Designing a nanobody against Mycobacterium tuberculosis acid phosphatase

The target is acid phosphatase from Mycobacterium tuberculosis: MGVRNHRLLLLRHGETAWSTLGRHTGGTEVELTDTGRTQAELAGQLLGELELDDPIVICSPRRRTLDTAKLAGLTVNEVTGLLAEWDYGSYEGLTTPQIRESEPDWLVWTHGCPAGESVAQVNDRADSAVALALEHMSSRDVLFVSHGHFSRAVITRWVQLPLAEGSRFAMPTASIGICGFEHGVRQLAVLGLTGHPQPIAAG

The starting nanobody, numbered sequentially rather than by an antibody scheme: EVQLVESGGGLVQPGRSLTLSCAASGFTLGDYSVGWYRQAPGKQRELVAAIVGDATVYADSVKGRFTISRDNAKNSIYLQMNSLRPEDTALYYCAAFGSDPGGPNYWGQGTQVTVSS

Backbone model:
């Protein structure tokens, strides 16, 4: 049985008022909702069940990600802008329908954001995040606490797809993705794992 | 030239207090999220306290004992450490994290705090 290179895990921050409205949230500091705080606590319970191997926890510098990590019971080892959300520039705070009033067929994965990050820039930043994870994975599991679009970008680059393919991965608030290896091949092992209560007593 | 310089570390007895300072030069610290980290020998570095926007975040191990503050007029941040314990012994770093993704992060060189009888 093949064993166990270390894993890269991704945790998206819990729900915010802007995530429920579909508003693009980059650098704007928006708090977790009560639901988002509950989501973060449940994610922490789930992470505890994964038996992480001496993990290093690396977190985006936004309040919503730091609060998610704290509520999940994580000790944050590093904070880095490398894990920040896609810089939406002129589109910060807008929904996709609002953006499409001026840019029909807009999609962040193909069009990027004026005065923010292009697709190429996020591709390069995601590659840097993958390299950071790989540096630590020789000795430990790595947990990134990050955001919706950027976590999907990291997943896309982990599996060595062009960044535009990030549109194909869904990542709910406070969900966990797990990147690993099978026979030396980088693989997305789990996507969208949430801390929903499981009826353990009922089963 | 961009710099963060910590000061105020030293040897203190358990139960005593210490204030760490971190002065920024070459950039406006108020434009950044900022934090204090510590690294004890043989341990991973950990976040101790941070200021993000208008909010503060503390590690559970220091909550109620440590206070982070920022003085934008002096381009500085501080860490007030009360009721110090031997397990607080570490090299303490300040750091500033860019508001823009992928922007440069800045780290100080660290100041040693040793809590010992």
């Amino acid at each position: 049985m093949g064993v166990r290179n270390h894993r890269l895990l991704l945790l998206r921050h819990g729900e915010t008022a802007w995530s429920t409205l579909g508003r693009h949230t980059g650098g704007t500091e928006v708090e977790l909702t009560d639901t988002g705080r509950t989501q973060a606590e449940l994610a922490g319970q789930l992470l505890g069940e994964l038996e992480l191997d001496d993990p290093i926890v690396i977190c985006s510098p936004r309040r919503r990600t730091l609060d998610t990590a704290k509520l999940a019971g994580l000790t944050v080892n590093e904070v880095t802008g490398l894990l920040a959300e896609w810089d939406y520039g002129s589109y910060e705070g807008l929904t996709t329908p609002q953006i499409r009033e001026s840019e029909p067929d807009w999609l962040v994965w193909t069009h990027g954001c004026p005065a923010g990050e292009s697709v190429a820039q996020v591709n390069d930043r995601a590659d840097s995040a993958v390299a950071l994870a790989l540096e630590h994975m020789s000795s430990r599991d790595v947990l990134f606490v990050s955001h919706g679009h950027f976590s999907r970008a990291v997943i896309t680059r982990w599996v060595q797809l062009p960044l535009a393919e990030g549109s194909r991965f869904a990542m709910p608030t406070a969900s966990i993705g797990i990147c690993g290896f099978e026979h030396g091949v980088r693989q997305l092992a789990v996507l969208g794992l949430t801390g929903h209560p499981q009826p353990i007593a009922a089963g | 030239e961009v710099q963060l310089v910590e000061s105020g570390g030293g040897l203190v007895q358990p139960g005593r207090s210490l204030t760490l300072s971190c002065a920024a030069s070459g950039f406006t610290l108020g434009d950044y999220s900022v934090g204090w980290y510590r690294q004890a020998p043989g341990k991973q570095r950990e976040l101790v306290a941070a200021i993000v926007g208008d909010a503060t975040v503390y590690a559970d191990s220091v909550k109620g004992r440590f206070t982070i503050s920022r003085d934008n007029a002096k381009n500085s941040i501080y860490l007030q450490m009360n009721s110090l314990r031997p397990e607080d012994t570490a090299l303490y770093y300040c750091a500033a994290f860019g508001s823009d993704p992928g922007g440069p992060n800045y780290w100080g060189q660290g100041t040693q705090v040793t809590v010992s009888s």

Every structure and outcome here is predicted, and none comes from measurement.

1. V57K/Y58E/P101Q is predicted to be severely damaging relative to the starting design. The binder's Pro101 originally nestles against target Ala84, Asp87, Glu117 and Arg125, while its Val57 grazes target Leu66 and Asp67. The variant cannot be placed reliably, so the cause is unclear.

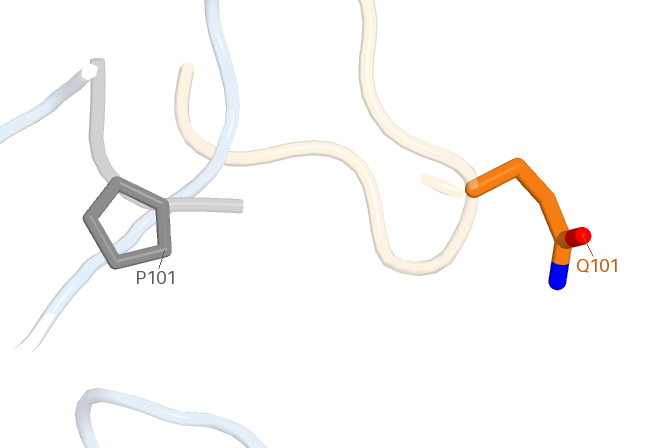
P101Q with the old binder laid onto the new pose, old side chain gray and new orange; target residues, elsewhere blue, are too distant to draw. Only one of the repeated predictions is pictured each time, with dashes for its possible hydrogen bonds; the text follows the consensus of the predictions, so the two can differ.

2. A55Y/F97H/P101D is strongly disfavored by the calculation. It changes three nonpolar contacts, including that of binder Phe97 with target Pro61 and Val79. No dependable complex emerges, though an aspartate at 101 would plausibly be repelled by target Asp87 and Glu117.

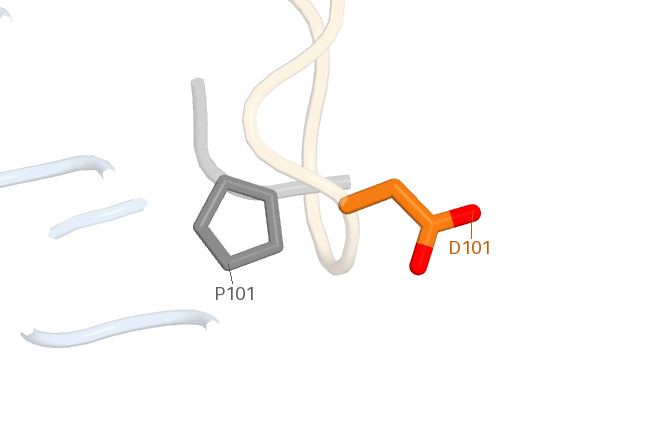
P101D with the old binder laid onto the new pose and no target residue near enough to draw.

3. L29F/S33V/A55G/S99D is expected to be a much weaker binder. Beforehand, binder Ala55 leans on target Arg63, and the backbone of binder Ser99 hydrogen-bonds to target Arg62. The new placement is too uncertain to assign blame.

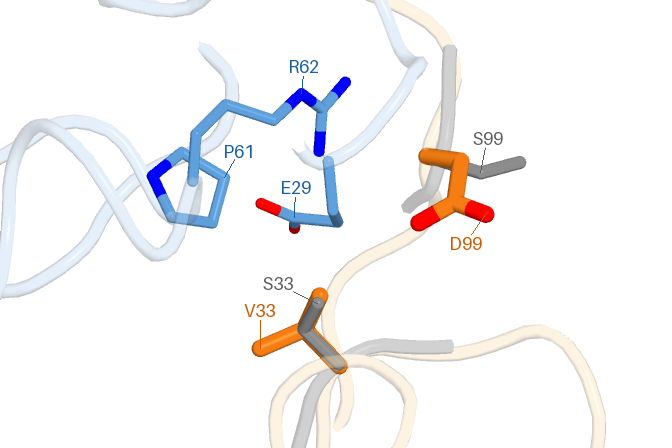
S99D and S33V with target Glu29, Pro61 and Arg62.

4. S33D/G102D/N105T is computed to be highly unfavorable. It replaces binder Asn105, which hydrogen-bonds to target Thr80, and adds two negative charges. Acidic residues on the target may repel them, but there is no trustworthy pose to confirm this.

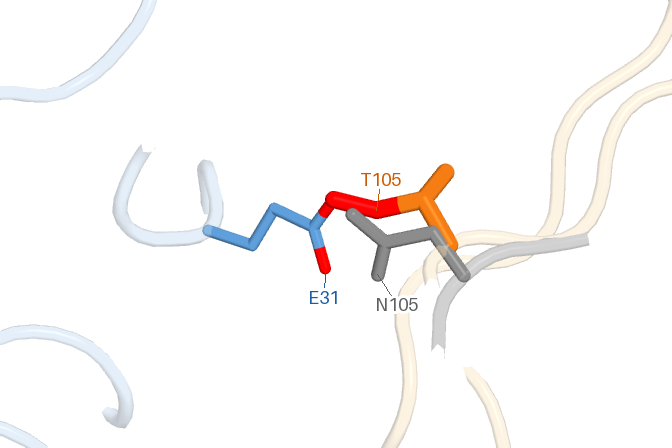
N105T with target Glu31, the old binder laid onto the new pose.

5. T56P/V57I/G98S is predicted to be highly advantageous and becomes the running best. In the binder's CDR2 loop, Ile57 rests against target Arg63 and Leu66, where valine made only glancing contacts. Binder Pro56 brushes target Arg63, and Ser98 skims target Pro61 and Gly81. A larger hydrophobic side chain and a stiffer loop may both help, though neither is tested alone.

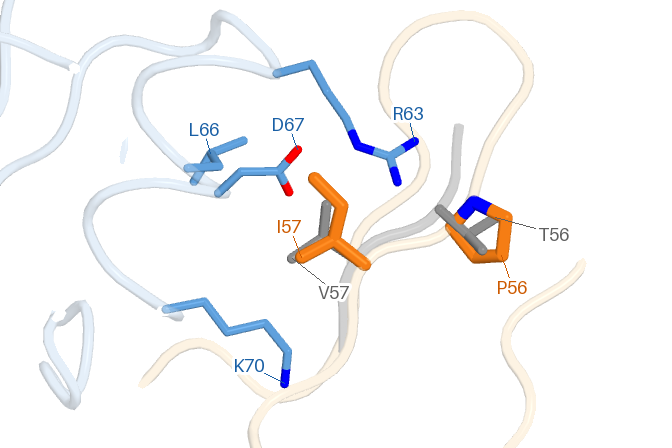
V57I and T56P with target Arg63, Leu66, Asp67 and Lys70.

6. P56T/I57V/G102N is computed to be very unfavorable. Binder Val57 keeps the isoleucine's partners, and Asn102 gains a hydrogen bond to target Glu117. However, binder Tyr37, Gln44 and Tyr58 lose hydrogen bonds, suggesting that the whole nanobody sits differently.

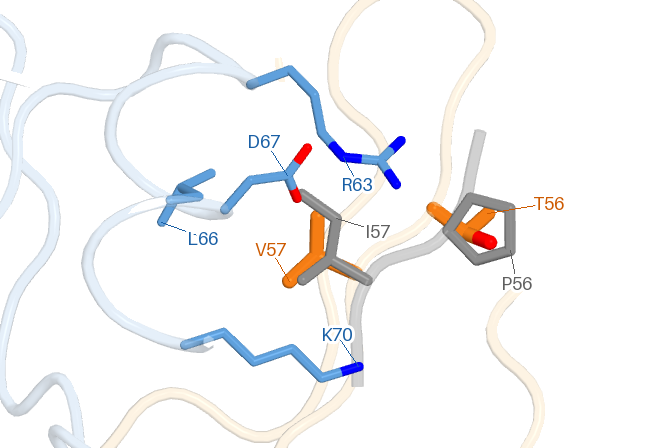
I57V and P56T with target Arg63, Leu66, Asp67 and Lys70.

7. P56T/S99D/D100S is predicted to be strongly deleterious. The binder gives up Pro56 and the Ser99 hydroxyl that hydrogen-bonds to target Arg62. A more flexible CDR2 could be responsible, but no reliable arrangement is available to check.

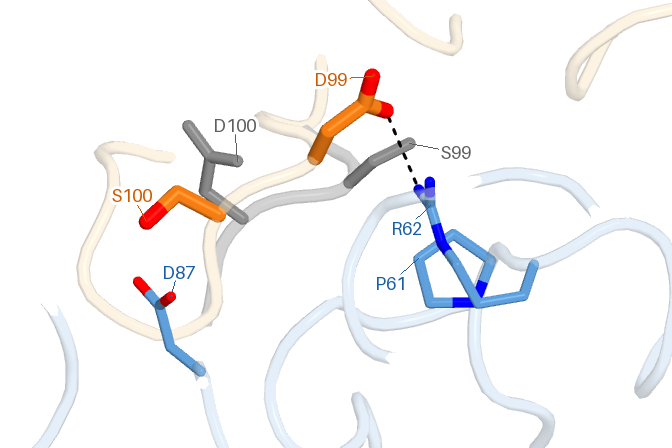
S99D and D100S with target Pro61, Arg62 and Asp87.

8. V52Y/I57E/S99I is heavily disfavored by the calculation and yields no credible complex. Binder Val52 and Ile57 previously lay against target Arg63, with Ile57 also covering target Leu66. Tyrosine may be too bulky here, and glutamate is a poor partner for leucine.

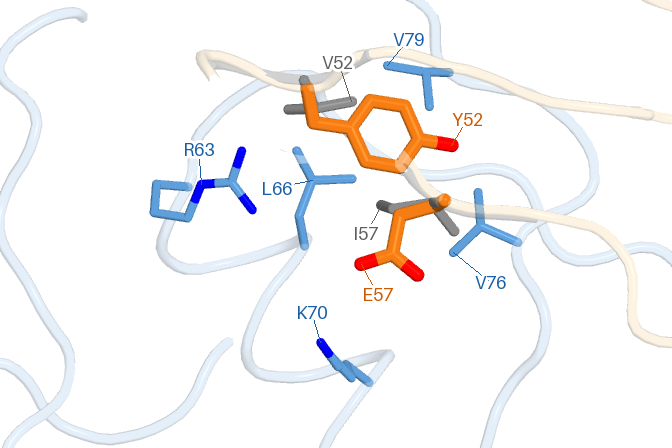
V52Y and I57E with target Arg63, Leu66, Lys70, Val76 and Val79, the old binder laid onto the new pose.

9. G30S/S99D/D100T/G102R is expected to be a weaker binder. In CDR3, Asp99 gains a salt bridge to target Arg62, while Arg102 hydrogen-bonds to target Ser128 and lies against target Arg125. Bringing two positive side chains together may outweigh those gains.

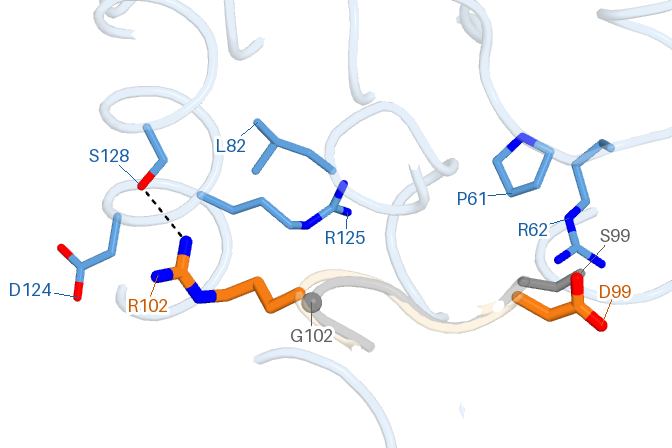
S99D and G102R with nearby target residues, including Arg62, Arg125 and Ser128.

10. P56E/F97W/P101I is predicted to be very damaging. Binder Trp97 retains the phenylalanine's partners, but Ile101 misses target Ala84, which proline reached. Binder positions 56 and 57 also lose touch with target Arg63. Either proline may have been holding its loop in a useful shape.

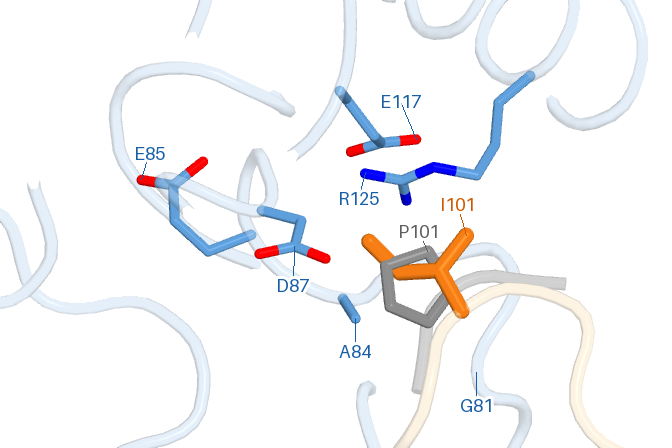
P101I with nearby target residues, including Ala84, Asp87, Glu117 and Arg125.

11. G30S/A55G/D100T/G102R is predicted to be neutral, so variant 5 remains the running best. The backbone of binder Gly55 hydrogen-bonds to target Arg63, and Arg102 forms a salt bridge with target Asp87. That seems a better place for the arginine than in variant 9, yet the new bonds bring no net gain.

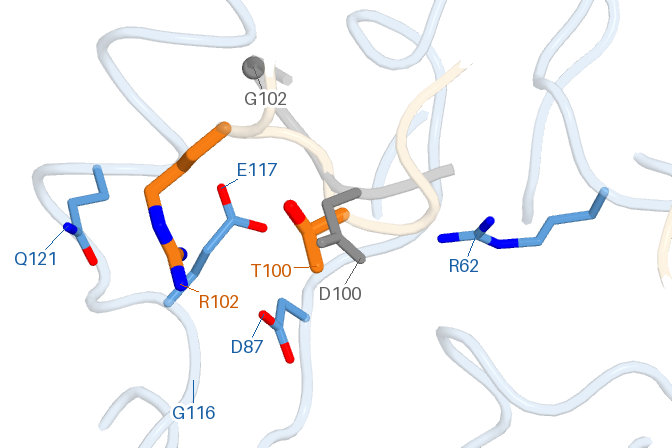
G102R and D100T with nearby target residues, including Arg62, Asp87 and Glu117.

12. P56Q/I57D/Y58Q/N105W is computed to be strongly unfavorable. Binder Asp57 trades isoleucine's contact with target Arg63 and Leu66 for a salt bridge to target Lys70. Binder Trp105 spreads across target Glu78, Val79 and Thr80 but loses a hydrogen bond to the Val79 backbone. The new contacts apparently cannot replace the old ones.

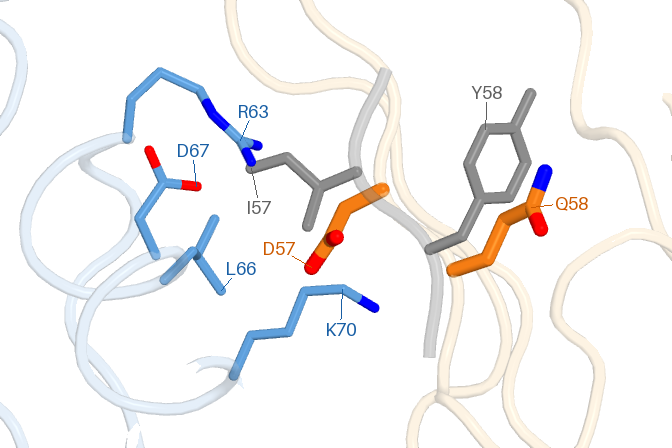
I57D and Y58Q with target Arg63, Leu66, Asp67 and Lys70.

13. T28S/S33G/A55G/G102R is predicted to be slightly beneficial and becomes the running best. Binder Arg102 pairs with target Asp87, and the backbones of binder Gly55 and Val52 hydrogen-bond to target Arg63. Neither CDR1 mutation makes steady contact. Since the neutral variant 11 shares A55G/G102R, the source of this small gain is uncertain.

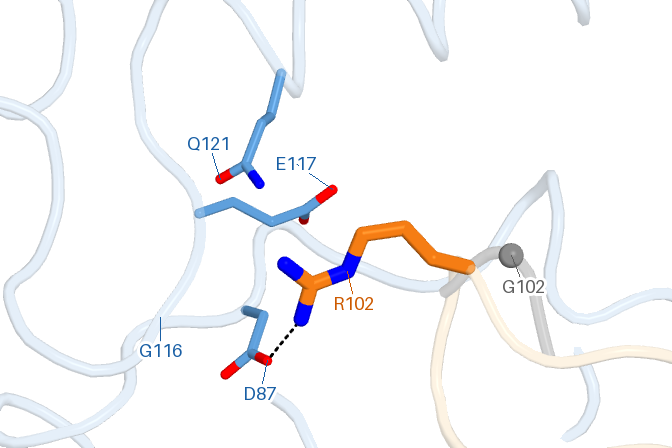
G102R with target Asp87, Gly116, Glu117 and Gln121.

14. L29V/G33V/D100R/R102G is expected to be a far weaker binder. Its Arg100 takes over the salt bridge to target Asp87, and its Val33 meets target Pro61. Meanwhile binder Tyr37 and Val52 lose their hydrogen bonds to target Val79 and Arg63, respectively. Added bulk at 33 may nudge the binder out of position.

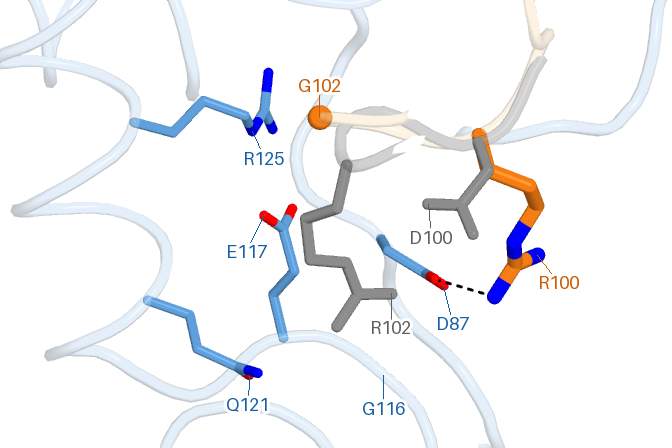
R102G and D100R with nearby target residues, including Asp87, Glu117 and Arg125.

15. F97Y/S99Y/N105L is predicted to be tolerated, with essentially no change, and is not carried forward. Binder Tyr97 still covers target Pro61 and Val79, and Tyr99 keeps the backbone hydrogen bond to target Arg62. Binder Leu105 exchanges a hydrogen bond to target Thr80 for contact with nearby Glu78. Preserving the aromatic ring and backbone bond may explain the tolerance.

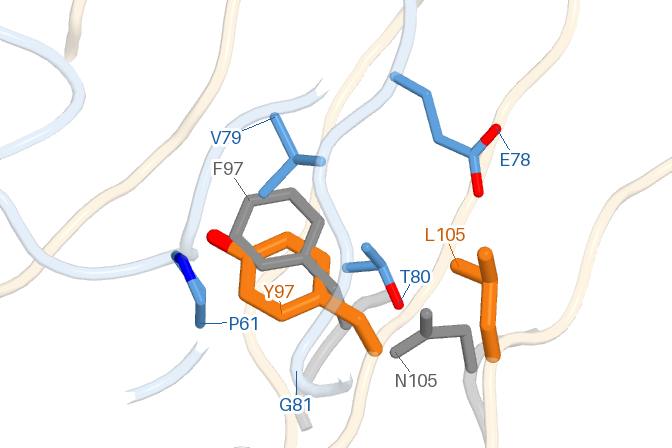
F97Y and N105L with target Pro61, Glu78, Val79, Thr80 and Gly81.

16. S99D/D100T/P104R is favored by the calculation and becomes the running best. Binder Asp99 adds a salt bridge to target Arg62, Thr100 removes a negative charge near target Asp87, and Arg104 makes no lasting contact. Better charge matching is a plausible reason. S99D also appears in the disfavored variants 3, 7 and 9, the last with D100T, so any benefit seems to depend on the accompanying mutations.

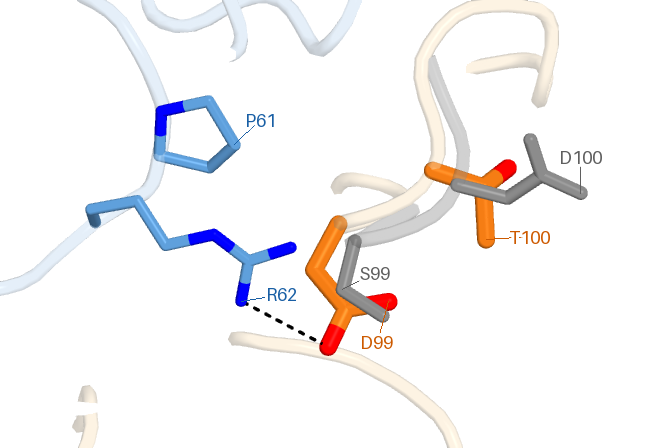
S99D and D100T with target Pro61 and Arg62.

17. V52W/P56F/F97I/P101H is predicted to be severely deleterious. Binder Trp52 contacts target Pro61 and Val79 instead of Arg63 and Leu66, and binder positions 52, 55 and 56 all lose their backbone hydrogen bonds to Arg63. Large rings probably distort CDR2, at a cost that a new hydrogen bond from binder His101 to target Glu117 does not repay.

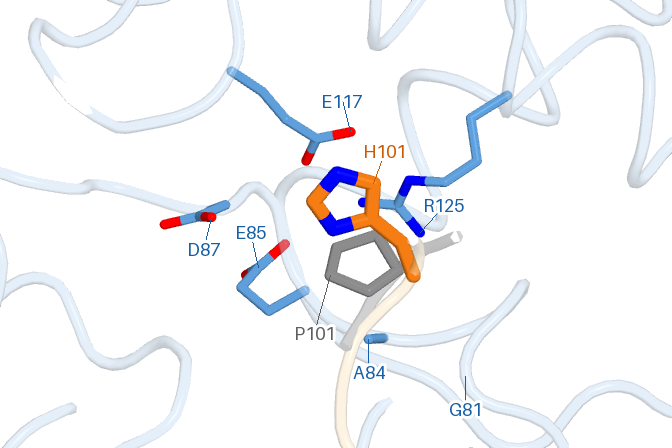
P101H with nearby target residues, including Asp87, Glu117 and Arg125.

18. G55A/P56T/I57V is computed to be unfavorable. Restoring the starting CDR2 removes the backbone hydrogen bonds from binder positions 52, 55 and 56 to target Arg63. Binder Val57 only grazes target Leu66 and Asp67, whereas isoleucine sat against both and Lys70. This supports Gly55, Pro56 and Ile57 as a group, without separating their roles.

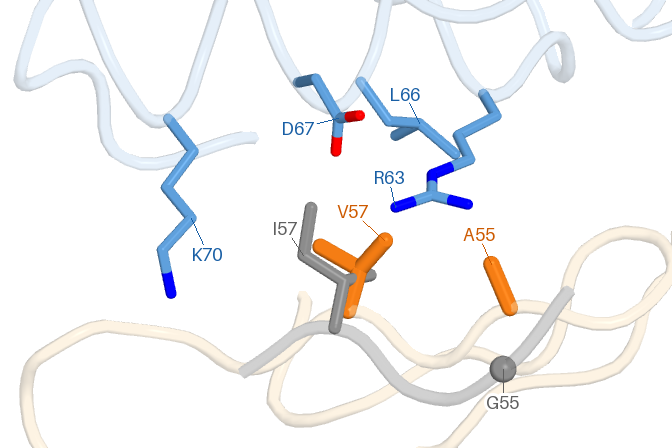
I57V and G55A with target Arg63, Leu66, Asp67 and Lys70.

The overall best is variant 16, which carries T28S/S33G/A55G/T56P/V57I/G98S/S99D/D100T/G102R/P104R. Its interface is confidently modelled, and it is expected to be a much stronger binder than the starting design.

Its sequence is: EVQLVESGGGLVQPGRSLTLSCAASGFSLGDYGVGWYRQAPGKQRELVAAIVGDGPIYADSVKGRFTISRDNAKNSIYLQMNSLRPEDTALYYCAAFSDTPRGRNYWGQGTQVTVSS

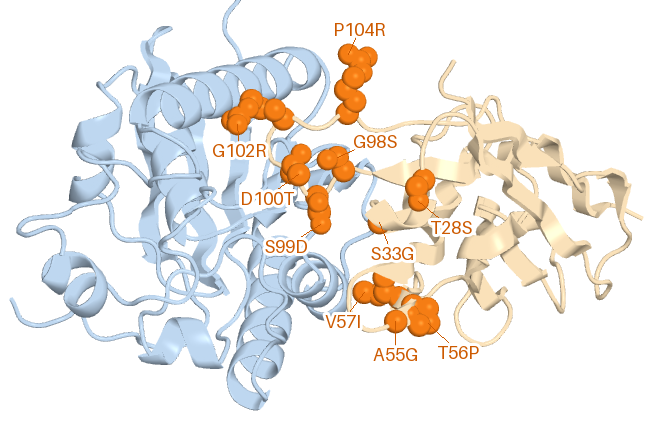
The final complex, with the target pale blue, the binder pale orange and side chains that differ from the start as orange spheres.

What does this target want from a binder? The predictions most clearly favor a CDR2 with compact Val52, Gly55 and Pro56 offering their backbones to target Arg63, followed by hydrophobic Ile57 against target Leu66, Asp67 and Lys70.

In CDR3, they favor phenylalanine or tyrosine at 97 over target Val79, and proline at 101 against target Glu117 and Arg125. Charge matching appears useful in context: binder Asp99 pairs with target Arg62, position 100 is uncharged, and binder Arg102 ends up paired with target Glu117, despite the like charge of nearby Arg125.

The unmutated framework also carries the interface. Binder Tyr37 and residues 44 to 47 engage target Pro55, Thr75 to Asn77 and Val79, largely through hydrogen bonds involving backbone atoms, while binder Asp60 forms a salt bridge with target Lys70.

The predictions disfavor variants with large rings at binder position 52, charges at 57, or replacements for Pro56 or Pro101, although each was tested only alongside other mutations. They also argue against gaining a salt bridge at the expense of established nonpolar contacts or backbone hydrogen bonds.